# Mutating a minibinder against a Clostridium 2'-5' RNA ligase family protein

The target is a 2'-5' RNA ligase family protein from Clostridium.

Target sequence: MYAVDLFLDEKSSEYIKSIWRELSKNKIGSGLDNVKLLEPHITLAIYDEINNLDDFINRLRDFSKGLKSMKSRFDILGSFPTTGTCLISPMITEEILSMHRDFYKVMKDYDYSAREFYKPERWNPHCSLASGLSLEELKKVLDYALNVFVPFEGAFYGIGLYDLKTDKLGKVIKSKRLF

Starting binder: MSEAEKQRIKAEFEAYAERFNEIQRANRPPTPDEFAFQQEMFEFKEENFETLFEFFGDNLLIFFLF

Backbone model:
Amino acid sequence: MYAVDLFLDEKSSEYIKSIWRELSKNKIGSGLDNVKLLEPHITLAIYDEINNLDDFINRLRDFSKGLKSMKSRFDILGSFPTTGTCLISPMITEEILSMHRDFYKVMKDYDYSAREFYKPERWNPHCSLASGLSLEELKKVLDYALNVFVPFEGAFYGIGLYDLKTDKLGKVIKSKRLF
Amino acid sequence: MSEAEKQRIKAEFEAYAERFNEIQRANRPPTPDEFAFQQEMFEFKEENFETLFEFFGDNLLIFFLF
């Protein structure tokens, strides 16, 4: 399984990481601060399989060369109840939506394994504060976040590709940044 | 807790994870039964976090992130 991620500017990333640490300090959340080398991000796409990884990486490299810094305000706290996710969301601009559509045009040959909820017209861009929570734990995280979250102006500064290696049962056994 | 019970918890979580992945790959909103299954899985993970983290480490946390 592969994830394509947008990264935030350094100041925004450090603020989000501070929230991850405070959640763990308060014995709530999902421990994202403990995951080695995990950076705050917004996922553009998830692919269950990539049949020509070298070609994909070449297309991604070329796409990234044309990628401009995109500013946005992060002023929405929310949740995906179906995945037990607490999130912050950027203000959705035409620039962000246009970039997202252009990414899928470049990668159209890989749509055969692309997960639907990240595709154009179905995408809810978000940065996770916690995930995989029961309803009771999700309520605790939302309550905490509502008391401490300060809206901020941020920018997207990079794109990465992660190989989330899975076993026969779909369990993640290793994560590796490829790009 | 016994080693036999730890191994049962691990195997039960692996079964939850397999079904969870099937639900995610369906490319549609979960049905009410699938949503209830996912809530059961999240509760099981929370109740057994220490044991599951011993087996899976950071990959337990990464599994739910994507």

All structures and mutational effects here come from computation, not from experiment.

## Helix 2 and the target's G132–E137 stretch

In round 1, the Q39I+E46K variant is predicted to bind far less tightly than the starting design. The binder's Q39 hydrogen-bonds to the backbone of target L135, and its E46 to target S134. Isoleucine cannot make the first bond, and lysine reverses the charge at the second. The variant cannot be placed reliably, and either mutation could be responsible.

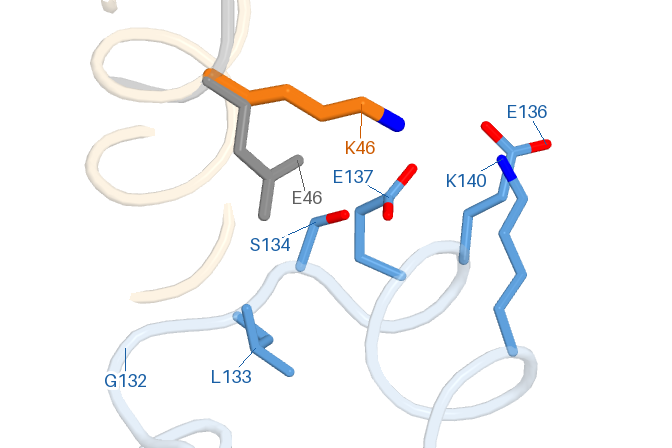
E46K overlaid on the earlier pose near target S134, E136 and E137, with the old side chain gray, the new one orange and target residues blue. In every panel, a dashed line is a polar contact in that particular model; the description keeps to bonds found in a majority of the models.

Round 2 tries F42A, which is expected to make the binder much less potent. The helix 2 ring lies against target T83, G132, L133 and S134. Alanine probably leaves that surface uncovered, and no dependable binding mode emerges.

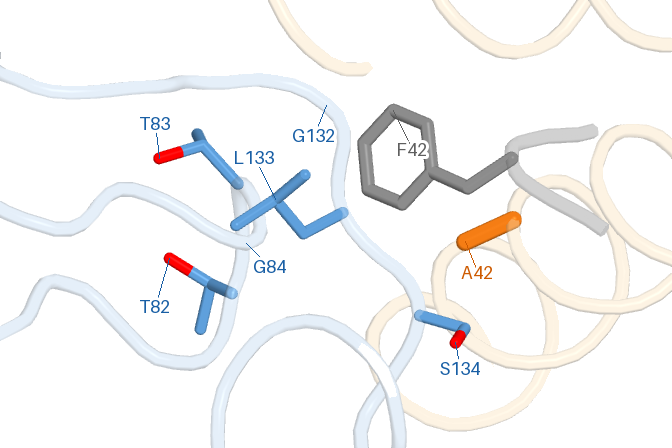
F42A beside target T83, G132, L133 and S134.

## Helix 3, the C terminus and neighboring contacts

Under F63S+L65W, round 3, predicted binding is far worse. In helix 3, F63 only grazes target G170, whereas L65 nestles among target L32, L38 and H41. Tryptophan may be too bulky there, but the variant's placement is uncertain and serine could share the blame.

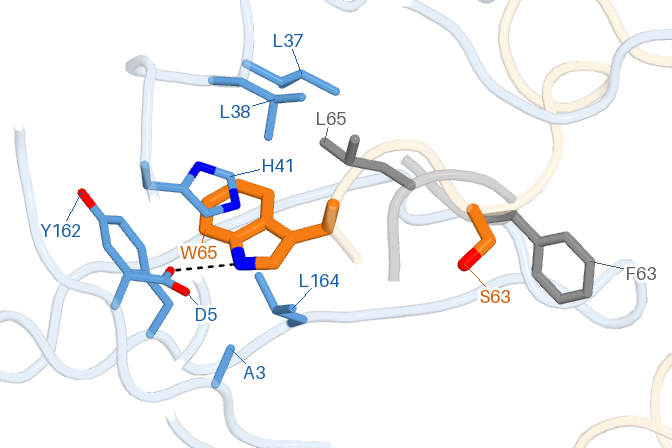
L65W and F63S, with target L38, H41, Y162 and L164.

Round 4 brings R28E+E46P, a large predicted impairment. The binder's loop residue R28 merely brushes target F117. Proline at 46 cannot keep the side-chain bond to target S134 and may distort helix 2. That makes it the likelier culprit, though no trustworthy pose is available to check.

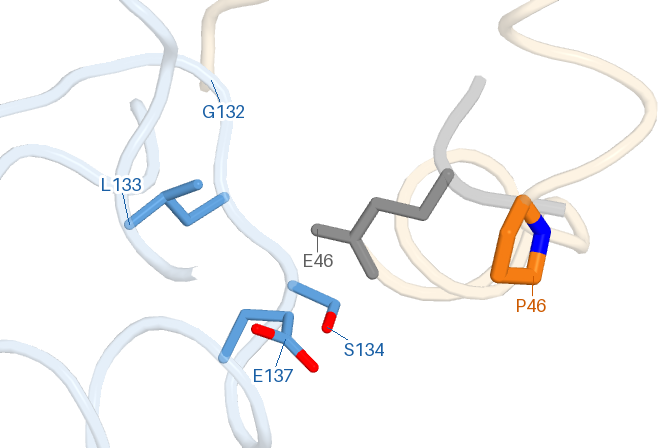
E46P overlaid on the earlier pose near target S134 and E137.

In round 5 it is F64H, and modelled binding worsens sharply. F64, in helix 3, rests on target G132 while its backbone hydrogen-bonds to target S131. Histidine has the same backbone, so the smaller, more polar ring is the probable reason this variant finds no convincing fit.

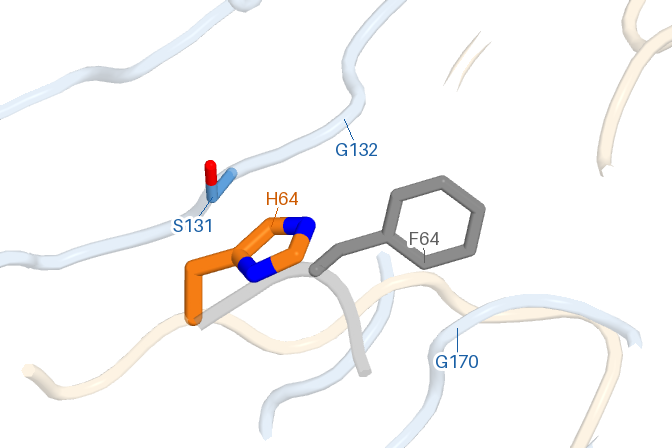
F64H with target S131, G132 and G170.

Following N59D+F66R in round 6, computed binding is greatly reduced. N59, in helix 3, contacts target V172 and bonds to the backbone of target I173. The terminal F66 sits among target A3, D5, H41, I46 and L164. Arginine plausibly suits this largely nonpolar pocket poorly, but the pose is unresolved and aspartate may contribute.

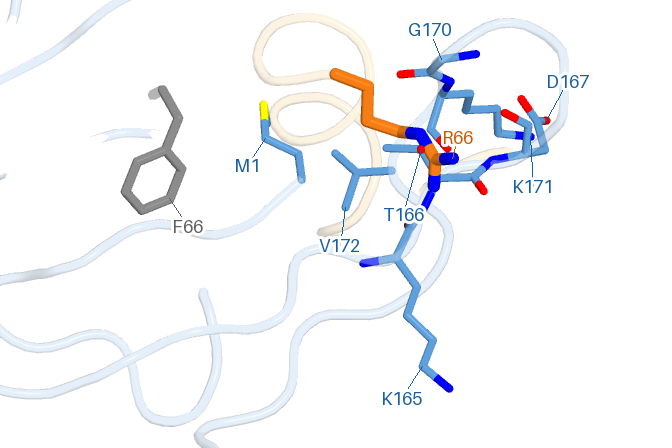
F66R overlaid on the earlier pose, with target M1, K165, D167 and V172.

The P30Y+F42T variant of round 7 is predicted to bind far less tightly. The binder's loop residue P30 leans on target T82, and tyrosine adds bulk there. Threonine, like alanine earlier, removes the ring at 42. That loss could be enough, although the variant's uncertain pose cannot confirm it.

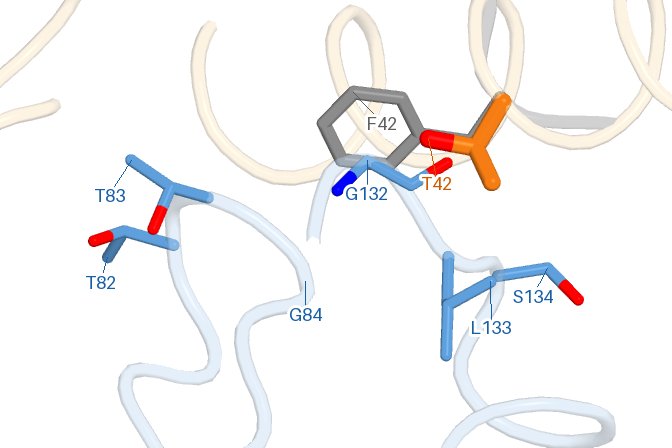
F42T overlaid on the earlier pose near target T83, G132 and L133.

Round 8 tests F66Y, expected to leave the binder much less potent. One added hydroxyl is enough to leave the model without a reliable fit. The pocket around target A3, H41 and L164 may lack room for it or a well-placed hydrogen-bond partner.

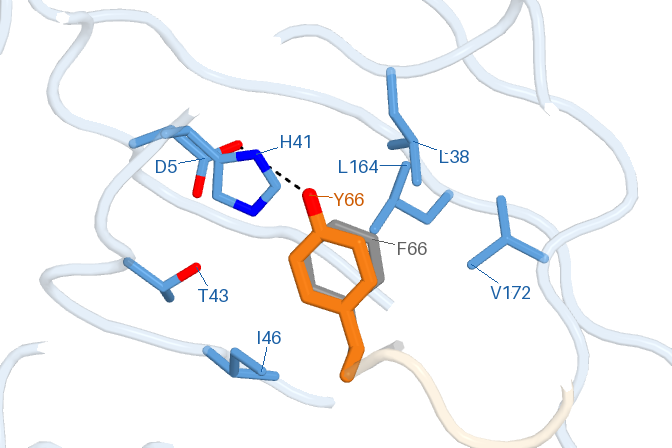
F66Y among target D5, H41, I46 and L164.

## The loop after helix 1 and the adjoining face of helix 2

Under R28K, round 9, predicted binding is essentially unaffected. Lysine keeps the charge and skims target F117 just as arginine does. Elsewhere, binder D58 loses its bond to the backbone of target K36, at no evident cost. The mutation is not kept.

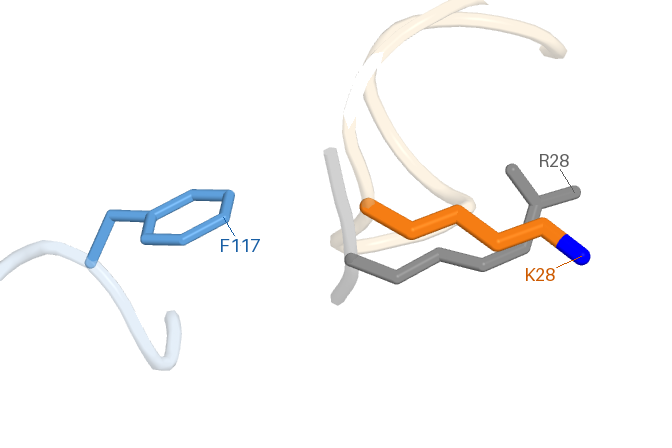
R28K beside target F117.

Round 10 offers R28D+P30H, a predicted impairment, though milder than the earlier ones. The loop gains a negative charge near target F117 and loses the rigid proline against target T82. With the new pose in doubt, the contacts cannot say which matters.

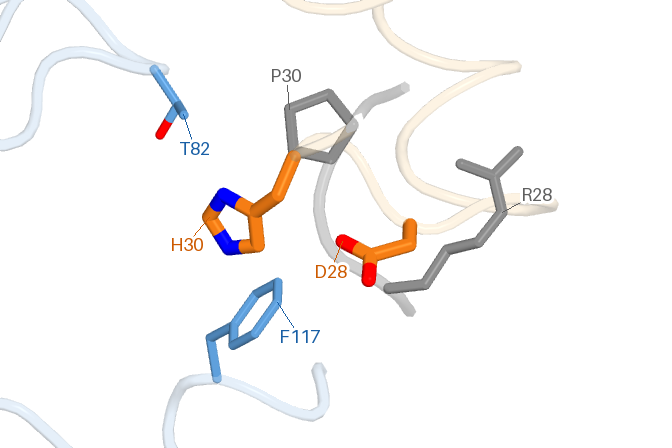
P30H and R28D overlaid on the earlier pose near target T82 and F117.

For F42Y, round 11, modelled binding worsens greatly, and no secure placement is found. With alanine and threonine also faring badly, the surface at target T83 and G132–S134 seems to need a large ring without a polar tip. The starting design remains the best design so far.

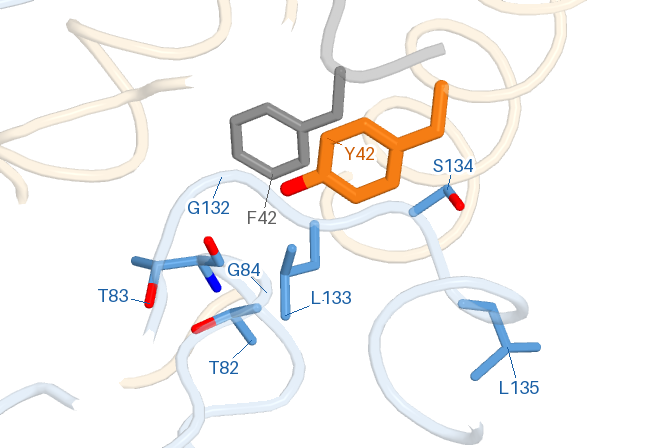
F42Y with target T83, G132, L133 and S134.

Following N27G in round 12, predicted binding is greatly enhanced. The binder's N27 lies against target E116 and hydrogen-bonds to its backbone, while glycine makes only faint contact with E116 and F117. Binder F64 also gains contact with target S131. Glycine may let the loop relax and the binder settle, since the local contacts alone do not explain the gain. N27G is carried forward.

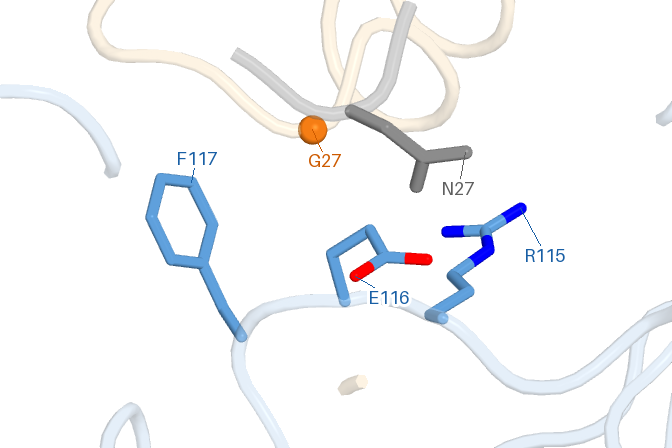
N27G near target R115, E116 and F117.

## The rim of the interface

In round 13, the Q24L+F63Q variant is predicted to bind far less tightly than the best design so far. Position 24, in helix 1, hardly reaches target T83 and R115 with either side chain. At 63, a ring against target V172 gives way to a hydrogen bond with that residue's backbone.

Elsewhere, binder Q38 loses its bond to the backbone of target T82, and binder E14 nears the like-charged target D167. Both replacements of F63 accompany large losses, suggesting that the ring matters, but neither is tested alone.

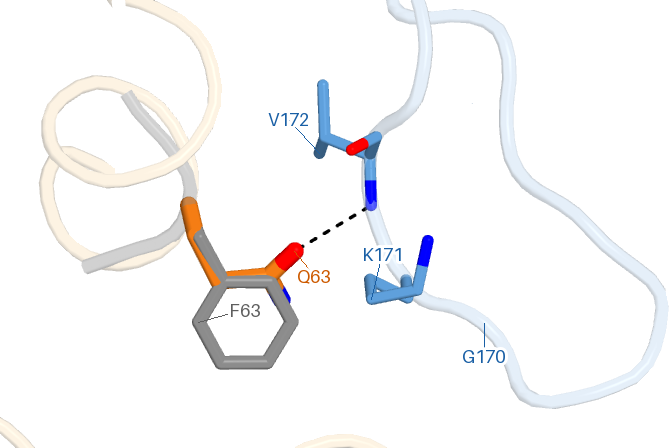
F63Q beside target G170, K171 and V172.

Round 14 pairs R25F+E46K, which is expected to make the binder much less potent. In helix 1, phenylalanine rests on target R115 and removes a charge repulsion there, but gives up the salt bridge to target D48. K46 forms a salt bridge with target E136 and forfeits the bonds to target S134.

Binder Q39 also switches its bond from target L135 to P81, and binder E14 loses its salt bridge to target K171. The new charge pairing apparently cannot repay these losses.

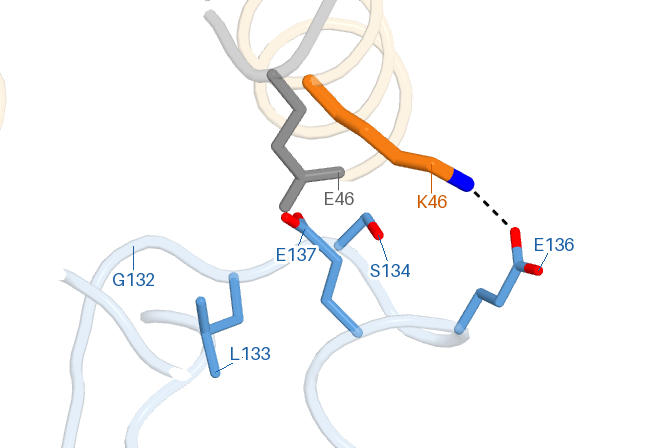
E46K with target S134, E136 and E137.

Under D58E+N59A, round 15, predicted binding is better. In helix 3, the longer E58 retains the contact with target V35 and the bond to the backbone of target K36, and now also lies along K36. A59 stays against target V172 and I173 without asparagine's hydrogen bond. Binder E46 moves clear of target E137's like charge, though binder E14 approaches target D167.

Extra contact and alanine's preference for helices may both help. The pair joins N27G in the best design so far.

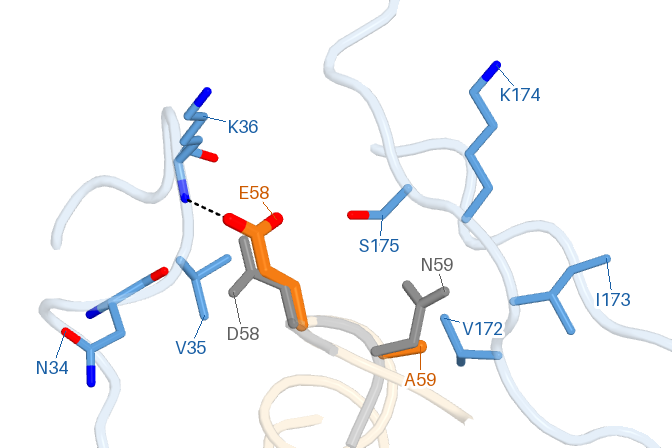
N59A and D58E with target V35, K36, V172 and I173.

Round 16 introduces P29I+F35Q, a predicted improvement. In the loop, isoleucine brushes target F117 as lightly as proline does, and in helix 2, glutamine takes over the ring's contact with target T82. Binder E14 no longer sits near target D167, but binder P30 leaves target T82 and binder N21 loses its bond to target G170. These contacts do not clearly explain the gain. Both mutations are kept.

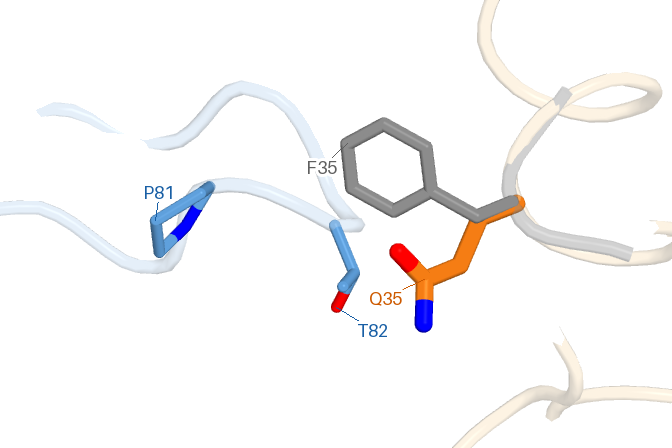
F35Q beside target P81 and T82.

## The interface as a whole

The best design overall carries N27G+P29I+F35Q+D58E+N59A. It is predicted to bind far better than the start, with a confidently modelled interface in which the backbone of binder G27 hydrogen-bonds to target R122.

Final binder: MSEAEKQRIKAEFEAYAERFNEIQRAGRIPTPDEQAFQQEMFEFKEENFETLFEFFGEALLIFFLF

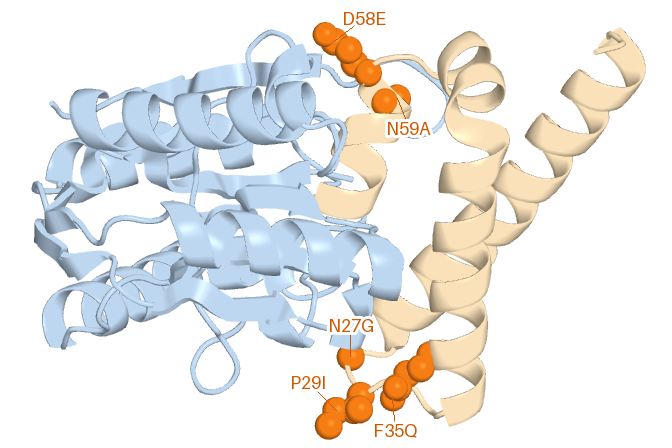
The final complex, with the target pale blue, the binder pale orange and side chains that differ from the start as orange spheres.

The predictions favor three phenylalanines on the binder: F42 against target T83 and G132–S134, F64 over target S131 and G132, and F66 among target A3, H41, Y162 and L164. They also favor keeping L65 and F63, although that evidence comes only from paired mutations.

Helix 2 appears to need polar side chains that bond to the target's backbone: Q38 to T82, Q39 to L135, K45 to G132 and E46 to S134. At the edges, the predictions favor glycine at 27, E58 together with A59, and I29 together with Q35, while position 28 accepts arginine or lysine.

They argue against shrinking F42, making any of the three main rings more polar, even by one hydroxyl, and, more tentatively, trading E46's hydrogen bonds for a salt bridge.